# Designing a minibinder for a transketolase C-terminal domain-containing protein

The target is a transketolase C-terminal domain-containing protein from Bacillota.

Target sequence: MPEHGLESRPTVLTDYSTPSYQMTKSGEKVALLALGGLYSHGEKVAKVLAENGINATLINPLFINDLDQAFLENLVENHQVIATIEDGILDGGFGQKVASFLGKDDVKILNFGAKREFNDSVPVTELYNRYHLTPELMVADILSFLK

Starting binder: SEEEREEALEDFIASLIFRGMIRALDGESPEEIFRDLLENPPEEFRSYSPEGLTPEELERVSRILERFKRELAQ

Computed backbone of the complex, before any changes:
């Protein structure tokens, strides 16, 4: 019995060196990328979208050092709006990198996060409204870009 | 530079406050939120300032977060 062609060829192990985004809920039309400690907030946004008839895709980007470009390109095929919810300053942040990468694709990108501005005299309740931090305000923004 | 470090510190503080506001809205205890954030600062800030915060910077951050924590508890 010949043992040709399989000289103990090493298995290609592609998953160990490249972190990928985790899709925790599969859906359509709207994709939510909720970073790190804001993932539970993303779940609330997805729940409010579901109450409005939208079964949104929910994603935890786990590792944000580099974009998961293949994931993002595939996401565009089934989604009209991609919303990022990030726990930092929008300028130069994850959401802007996503927007820059997908800029030539036919998709609307909404970035939710902090702005670099003076706000130490503003009541917390007003900050929630100013930055659209509640799930209802985020959903209203998202729905405005759906057909 | 001193100006670049001050801007990085202000961005760090804004990020901590923003995270705290979102997590409090999601029902987490303000006390636990700000303890966790002080103990686990964002990797971006650690890359900019590997030594961490100076004692003066740490006191400033702590005062701001304690004030904000009290506002969230009201």
């Amino acid at each position: 019995m010949p043992e040709h062609g399989l000289e103990s060829r090493p298995t290609v192990l592609t998953d160990y060196s490249t972190p990928s985004y985790q899709m925790t809920k599969s859906g359509e039309k709207v994709a939510l990328l909720a970073l790190g400690g804001l993932y539970s907030h993303g779940e609330k946004v997805a729940k409010v979208l579901a109450e409005n008839g939208i079964n949104a895709t929910l994603i935890n980007p786990l590792f944000i050092n580099d974009l998961d470009q293949a994931f993002l390109e595939n996401l565009v095929e089934n989604h009209q709006v991609i919303a990022t919810i990030e726990d930092g300053i929008l300028d130069g942040g994850f959401g802007q990198k996503v927007a820059s990468f997908l800029g030539k694709d036919d998709v609307k990108i909404l970035n939710f996060g902090a702005k670099r501005e003076f706000n130490d005299s503003v009541p917390v309740t007003e900050l929630y409204n100013r930055y659209h931090l509640t799930p209802e305000l985020m959903v209203a923004d998202i729905l405005s870009f759906l057909k | 530079s001193e100006e670049e470090r001050e801007e990085a510190l202000e961005d760090f503080i804004a990020s901590l406050i923003f995270r705290g506001m979102i997590r409090a809205l999601d029902g987490e205890s303000p006390e636990e939120i700000f303890r966790d954030l002080l103990e686990n600062p964002p990797e971006e800030f650690r890359s900019y300032s590997p030594e961490g915060l100076t004692p003066e910077e740490l006191e400033r951050v702590s005062r701001i977060l304690e004030r904000f924590k009290r506002e969230l508890a009201q």

All structures and effects described here come from a structure prediction model, and real binding may differ.

## The patch around the target's His41

The first design puts Ile22Val+Leu25Ala+Asp26Glu on the binder's helix 1, and predicted affinity falls relative to the start. Originally Ile22 and Leu25 rest against the target's His41 and nearby residues, while Asp26 forms a salt bridge with its Lys44. The variant has no reliable docked position. Shrinking the hydrophobic side chains may hollow out the patch, but the changes aren't tested separately.

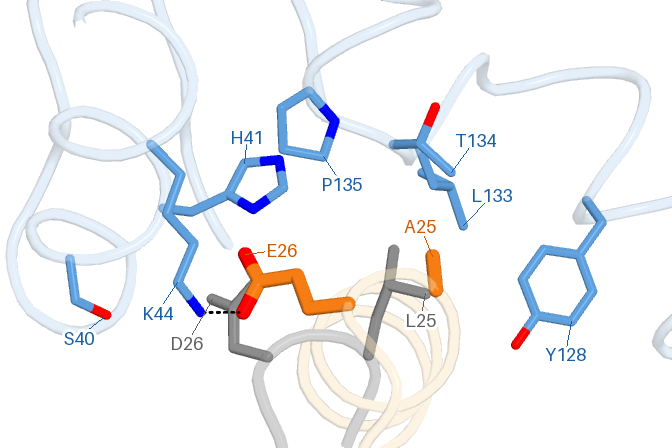
Asp26Glu and Leu25Ala near the target's His41, Lys44 and Tyr128, with old side chains gray, new ones orange and target residues blue. Here and below, any dashes link polar atoms that lie close in one sampled model; the discussion ignores those that don't recur across predictions.

Ile22Arg is worth a look, because it impairs predicted binding by itself. Ile22 sits against the target's Leu38, His41 and Leu133, and with arginine the model again cannot place the binder confidently. A long, charged side chain probably suits this largely nonpolar spot poorly.

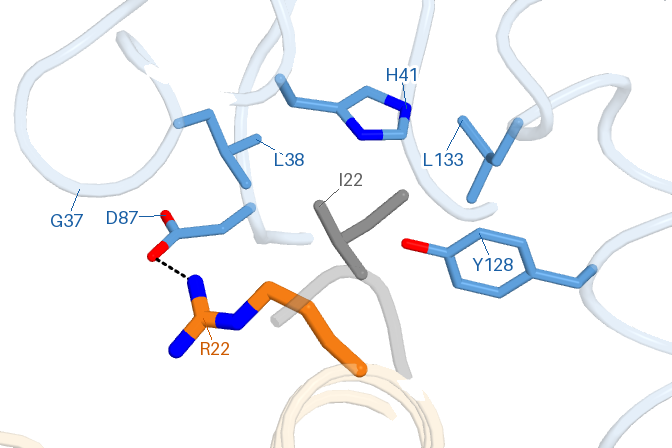
Ile22Arg beside the target's Leu38, His41 and Leu133.

## The target's Val124 patch and Asp87 loop

The Ser62Thr+Phe68Tyr variant is built from the starting binder, still the current lead, and is predicted to be neither stronger nor weaker. Both changes lie on helix 3, where position 62 makes no lasting contact. Tyr68 keeps phenylalanine's contact with the target's Val124, adds Leu127, and hydrogen bonds to the backbone of Asn119 and Val122. Those bonds may only repay the cost of taking the hydroxyl out of water.

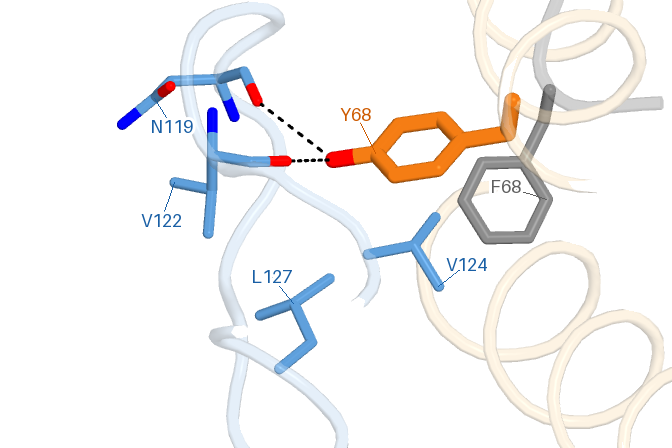
Phe68Tyr among the target's Asn119, Val122, Val124 and Leu127.

Predicted binding with Ser15His holds. Like serine, histidine on this part of helix 1 hydrogen bonds to the backbone of the target's Asp87, and its ring also lies against Asp87 and Gly88. The extra contact brings no clear benefit, so Ser15 stays.

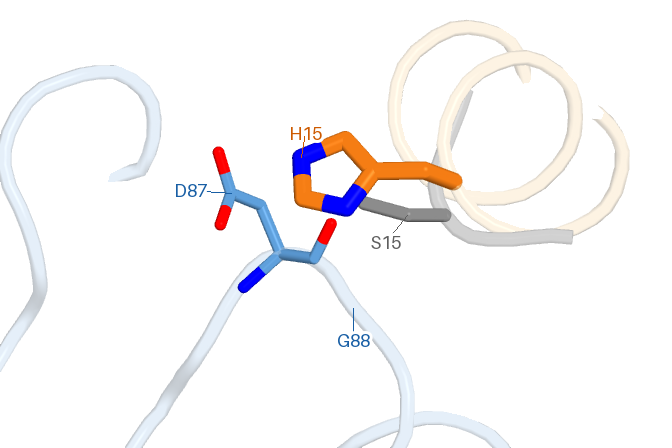
Ser15His next to the target's Asp87 and Gly88.

## Along helix 1 and across to helix 3

Ile17Leu+Asp26Tyr vs. the current lead: stronger in the prediction, so both changes carry forward. Tyr26 gives up aspartate's salt bridge with the target's Lys44 and hydrogen bond to Ser40, but still hydrogen bonds to His41 and leans on His41 and Lys44. An aromatic ring may cover these side chains better. Position 17 has no steady target contact with either residue, yet binder Phe68 and Leu72 newly reach the target's Leu127 and Tyr128. Either change could be responsible.

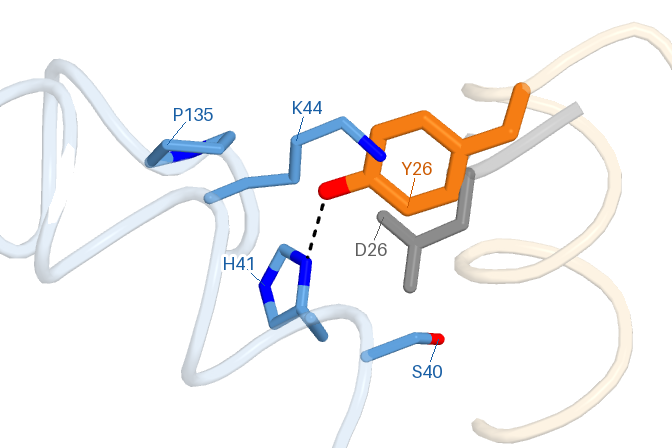
Asp26Tyr by the target's Ser40, His41 and Lys44.

Once Asp11Glu+Ile13Thr is made, the modelled interaction is undermined. Glu11 still touches the target's Ile89 but loses aspartate's salt bridge to Arg116, perhaps because the longer side chain misplaces the charge. Position 13 has no steady contact either way, though threonine could also unsettle helix 1.

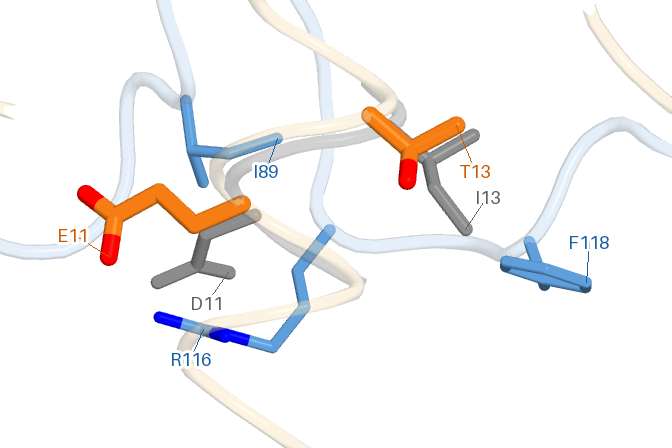
Asp11Glu and Ile13Thr near the target's Ile89, Arg116 and Phe118.

With Ala14Arg+Arg67Tyr+Leu72Lys on the binder, predicted affinity drops below the current lead's. Ala14 nestles against the target's Ile89 and Phe118, whereas Arg14 brings a positive charge close to its Arg116. On helix 3, Tyr67 adds contact with the target's Val124, but Lys72 abandons leucine's contacts with Val124 and Tyr128, and binder Phe68 comes away too. Repulsion and lost hydrophobic packing are both plausible causes.

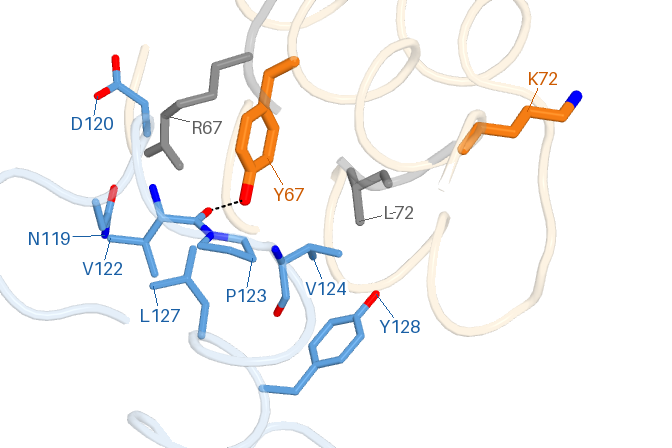
Arg67Tyr and Leu72Lys by the target's Asp120, Val124 and Tyr128.

Arg19Tyr is instructive because it doesn't move predicted binding, despite removing a salt bridge. Arg19 pairs with the target's Asp87, while tyrosine settles against Gly37 and Leu38 instead. Binder Ser15 and Phe18 also lose touch with Asp87. The new packing may offset these losses, and the current lead keeps Arg19.

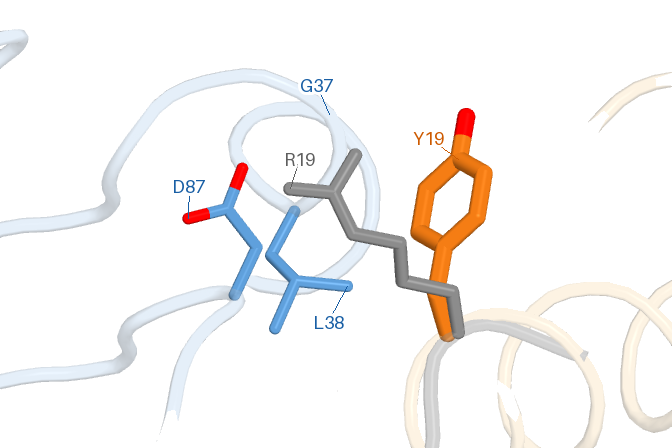
Arg19Tyr near the target's Gly37, Leu38 and Asp87.

The Leu25Ile+Tyr26His variant, built from the current lead, is predicted to be the weaker binder. Ile25 adds the target's His41 and Leu133 to leucine's partners, Tyr128 and Thr134, and His26 retains tyrosine's hydrogen bond to His41. Elsewhere, binder Ser15 and Met21 lose hydrogen bonds to the target's Asp87 and Tyr128. That suggests helix 1 shifts, at a cost the local gains don't cover.

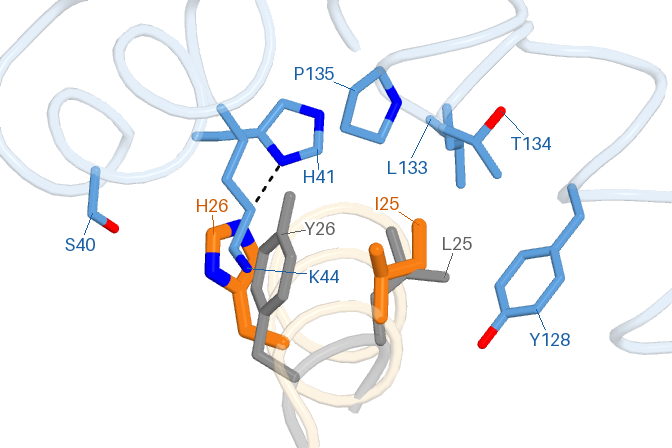
Leu25Ile and Tyr26His near the target's His41, Lys44 and Tyr128.

Predicted binding with Glu10Asp+Asp11Ser+Phe68Ser worsens. Glu10 only grazes the target's Arg116, but Asp11 forms a salt bridge with it, and Phe68 covers the target's Val124 and Leu127. None of the replacements holds a steady contact, so the design sheds a charge pair and hydrophobic packing together.

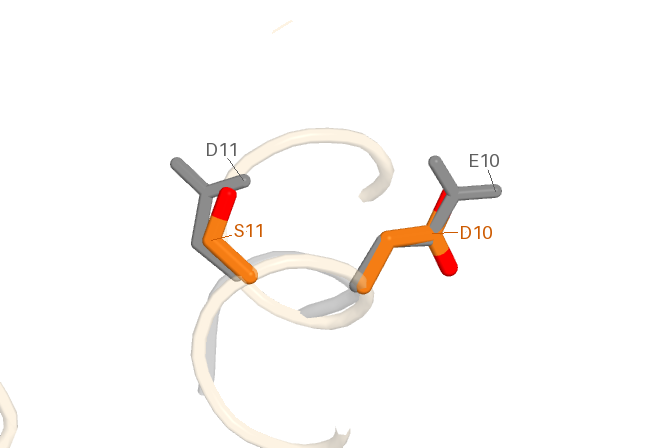
Asp11Ser and Glu10Asp, with the old binder laid onto the new pose and no target residue near enough to draw.

## The middle of helix 1 and its neighbours

Phe18Trp+Tyr26Ser+Leu72Ile vs. the current lead: weaker in the model. Phe18 lies among the target's Leu38, Asp87, Gly113, Ala114 and Leu133. Tryptophan loses Leu38 but reaches Phe112 and Tyr131, and hydrogen bonds to the Glu86 backbone. Ser26 hydrogen bonds to the target's Lys44 but leaves His41, while Ile72 keeps leucine's partners. Crowding at 18 or the missing ring at 26 could explain the decline.

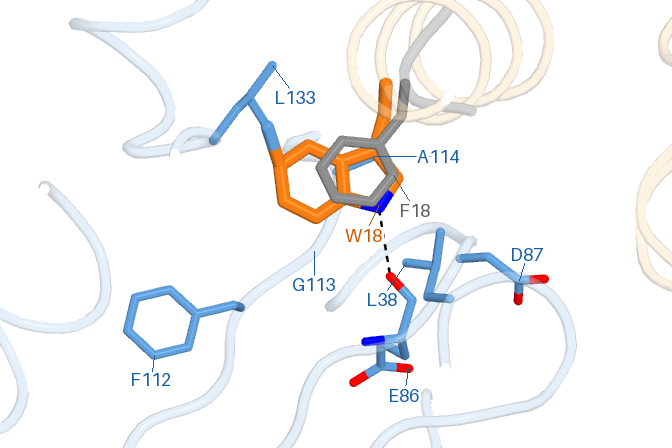
Phe18Trp among the target's Glu86, Asp87, Phe112 and Leu133.

Once Glu2Pro+Phe18Val+Glu71Asp is made, the predicted interaction is strengthened, and this becomes the current lead. Position 2 is away from the interface, and Asp71 hydrogen bonds to the backbone of the target's Val124 just as glutamate does. Of phenylalanine's partners, Val18 keeps only Asp87. However, binder Glu10 gains a salt bridge to the target's Arg116, Ser15 a further hydrogen bond to Asp87, and Leu17 contact with Val124. Less bulk may let helix 1 seat better, though valine isn't tested alone.

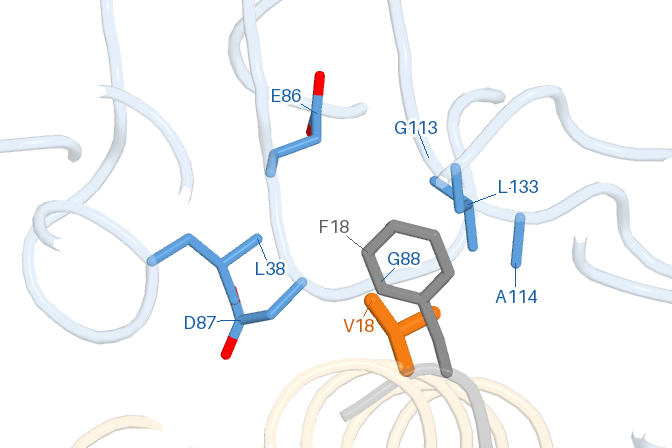
Phe18Val near the target's Asp87, Gly88, Ala114 and Leu133.

With Asp11Arg+Ile22Leu+Asp71Glu on the binder, predicted affinity decreases. Arg11 trades the salt bridge with the target's Arg116 for backbone hydrogen bonds to Ile89 and Asp91. Leu22 adds the target's Leu133 to isoleucine's contacts, Glu71 keeps aspartate's, and binder Leu17 slips off the target's Val124 and Leu127. The charge reversal is a likely culprit, though not an isolated one.

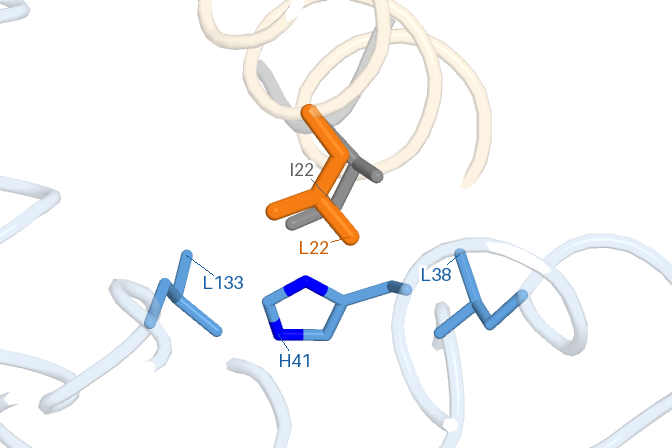
Ile22Leu beside the target's Leu38, His41 and Leu133.

Leu25Tyr is informative because it leaves predicted binding about where it is. Tyrosine keeps leucine's contacts with the target's Tyr128 and Thr134, extends to Pro135 and hydrogen bonds to Glu136. There seems to be room here but little reward for filling it, and Leu25 stays.

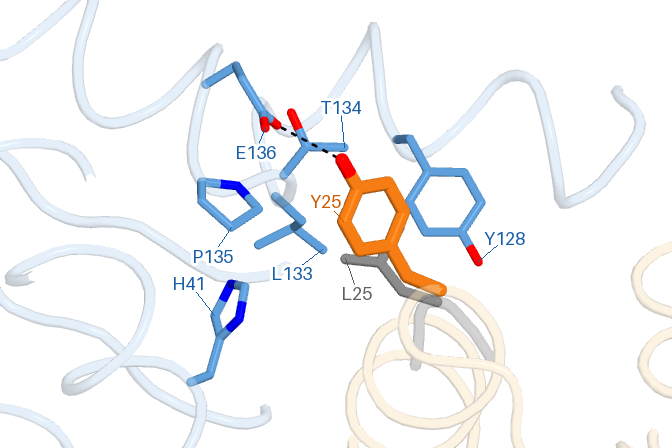
Leu25Tyr by the target's Tyr128, Thr134, Pro135 and Glu136.

## Around the target's Ile89, Phe118 and Tyr128

The Ala14Gly variant is built from the current lead and is predicted to be the stronger binder, so it takes over. Alanine's methyl presses on the target's Ile89, whereas glycine just brushes Gly88, Ile89 and Phe118. Binder Val18 now reaches the target's Gly88 and Ala114, although Ser15 loses its extra hydrogen bond. Glycine usually costs helix stability, but here it probably allows a closer approach.

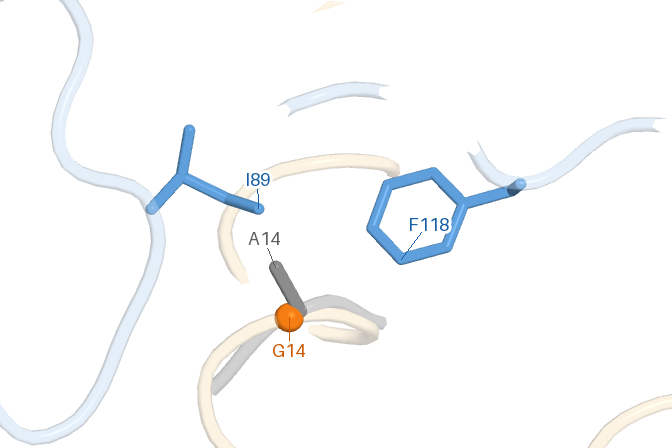
Ala14Gly facing the target's Ile89 and Phe118.

Predicted binding with Gly14Met worsens sharply. Methionine makes real contact with the target's Ile89, but binder Glu10 loses its salt bridge to Arg116 and Val18 lifts off Gly88. A side chain here appears to act as a wedge, which also fits the alanine and arginine results.

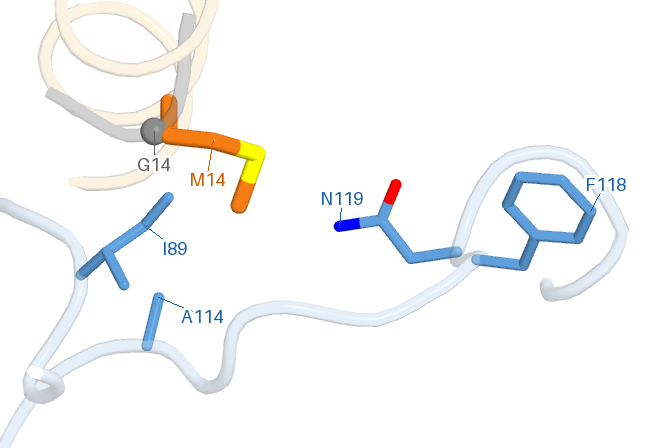
Gly14Met near the target's Ile89, Ala114 and Phe118.

Ala24Val vs. the current lead: weaker, by prediction. Both side chains only skim the target's Tyr128. Binder Leu17 and Met21 lose the target's Val124, and Glu10 loses Phe118, while Arg67 gains hydrogen bonds to Asn119 and Val122. Branched valine may disturb helix 1, since the local contact explains little.

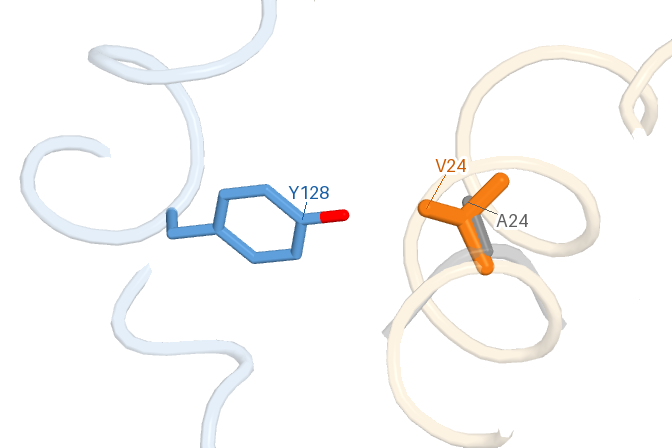
Ala24Val beside the target's Tyr128.

Once Glu10Phe+Asp71Glu is made, the predicted interaction is severely undermined. Phe10 still lies against the target's Arg116 and Phe118 but cannot form glutamate's salt bridge. Glu71 keeps its hold on the target's Val124 and loses Pro123. The missing charge is the more obvious explanation, although both designs that restore Glu71 fare worse.

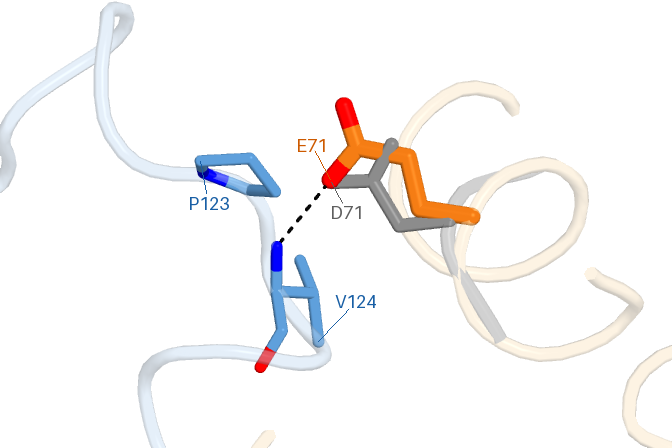
Asp71Glu next to the target's Pro123 and Val124.

## What this target wants

The best design is Glu2Pro+Ala14Gly+Ile17Leu+Phe18Val+Asp26Tyr+Glu71Asp, with a confidently modelled interface and far better predicted binding than the start.

Final binder: SPEEREEALEDFIGSLLVRGMIRALYGESPEEIFRDLLENPPEEFRSYSPEGLTPEELERVSRILERFKRDLAQ

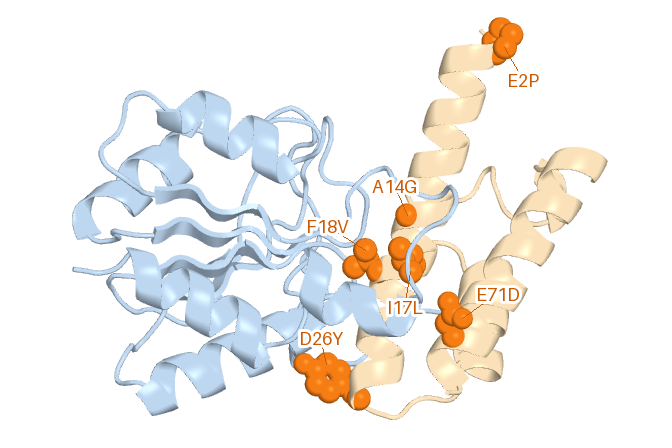
The final complex, with the target pale blue, the binder pale orange and side chains that differ from the start as orange spheres.

The predictions favor acidic binder residues, Glu10 and Asp11, facing the target's Arg116. Where helix 1 crosses the target's Asp87 to Ile89 loop, they favor little bulk: glycine at 14 and, less certainly, valine at 18. Binder positions 15 and 19 are more forgiving, accepting histidine and tyrosine respectively.

Hydrophobic side chains carry much of the rest. Binder Leu17, Met21, Phe68 and Leu72 cover the target's surface around Val124, Leu127 and Tyr128, with Asp71 hydrogen bonding to the Val124 backbone. Ile22 and Tyr26 meet the target's His41, and leucine or tyrosine at 25 rests on its Tyr128 and Thr134.

In the binder, the predictions argue against bulk at 14, arginine at 22 and valine at 24. From combined changes, they also discourage removing the acids at 10 and 11, or putting serine at 68 or lysine at 72. Extra contacts at one position often bring no predicted gain, and how well helix 1 sits as a whole seems to matter more.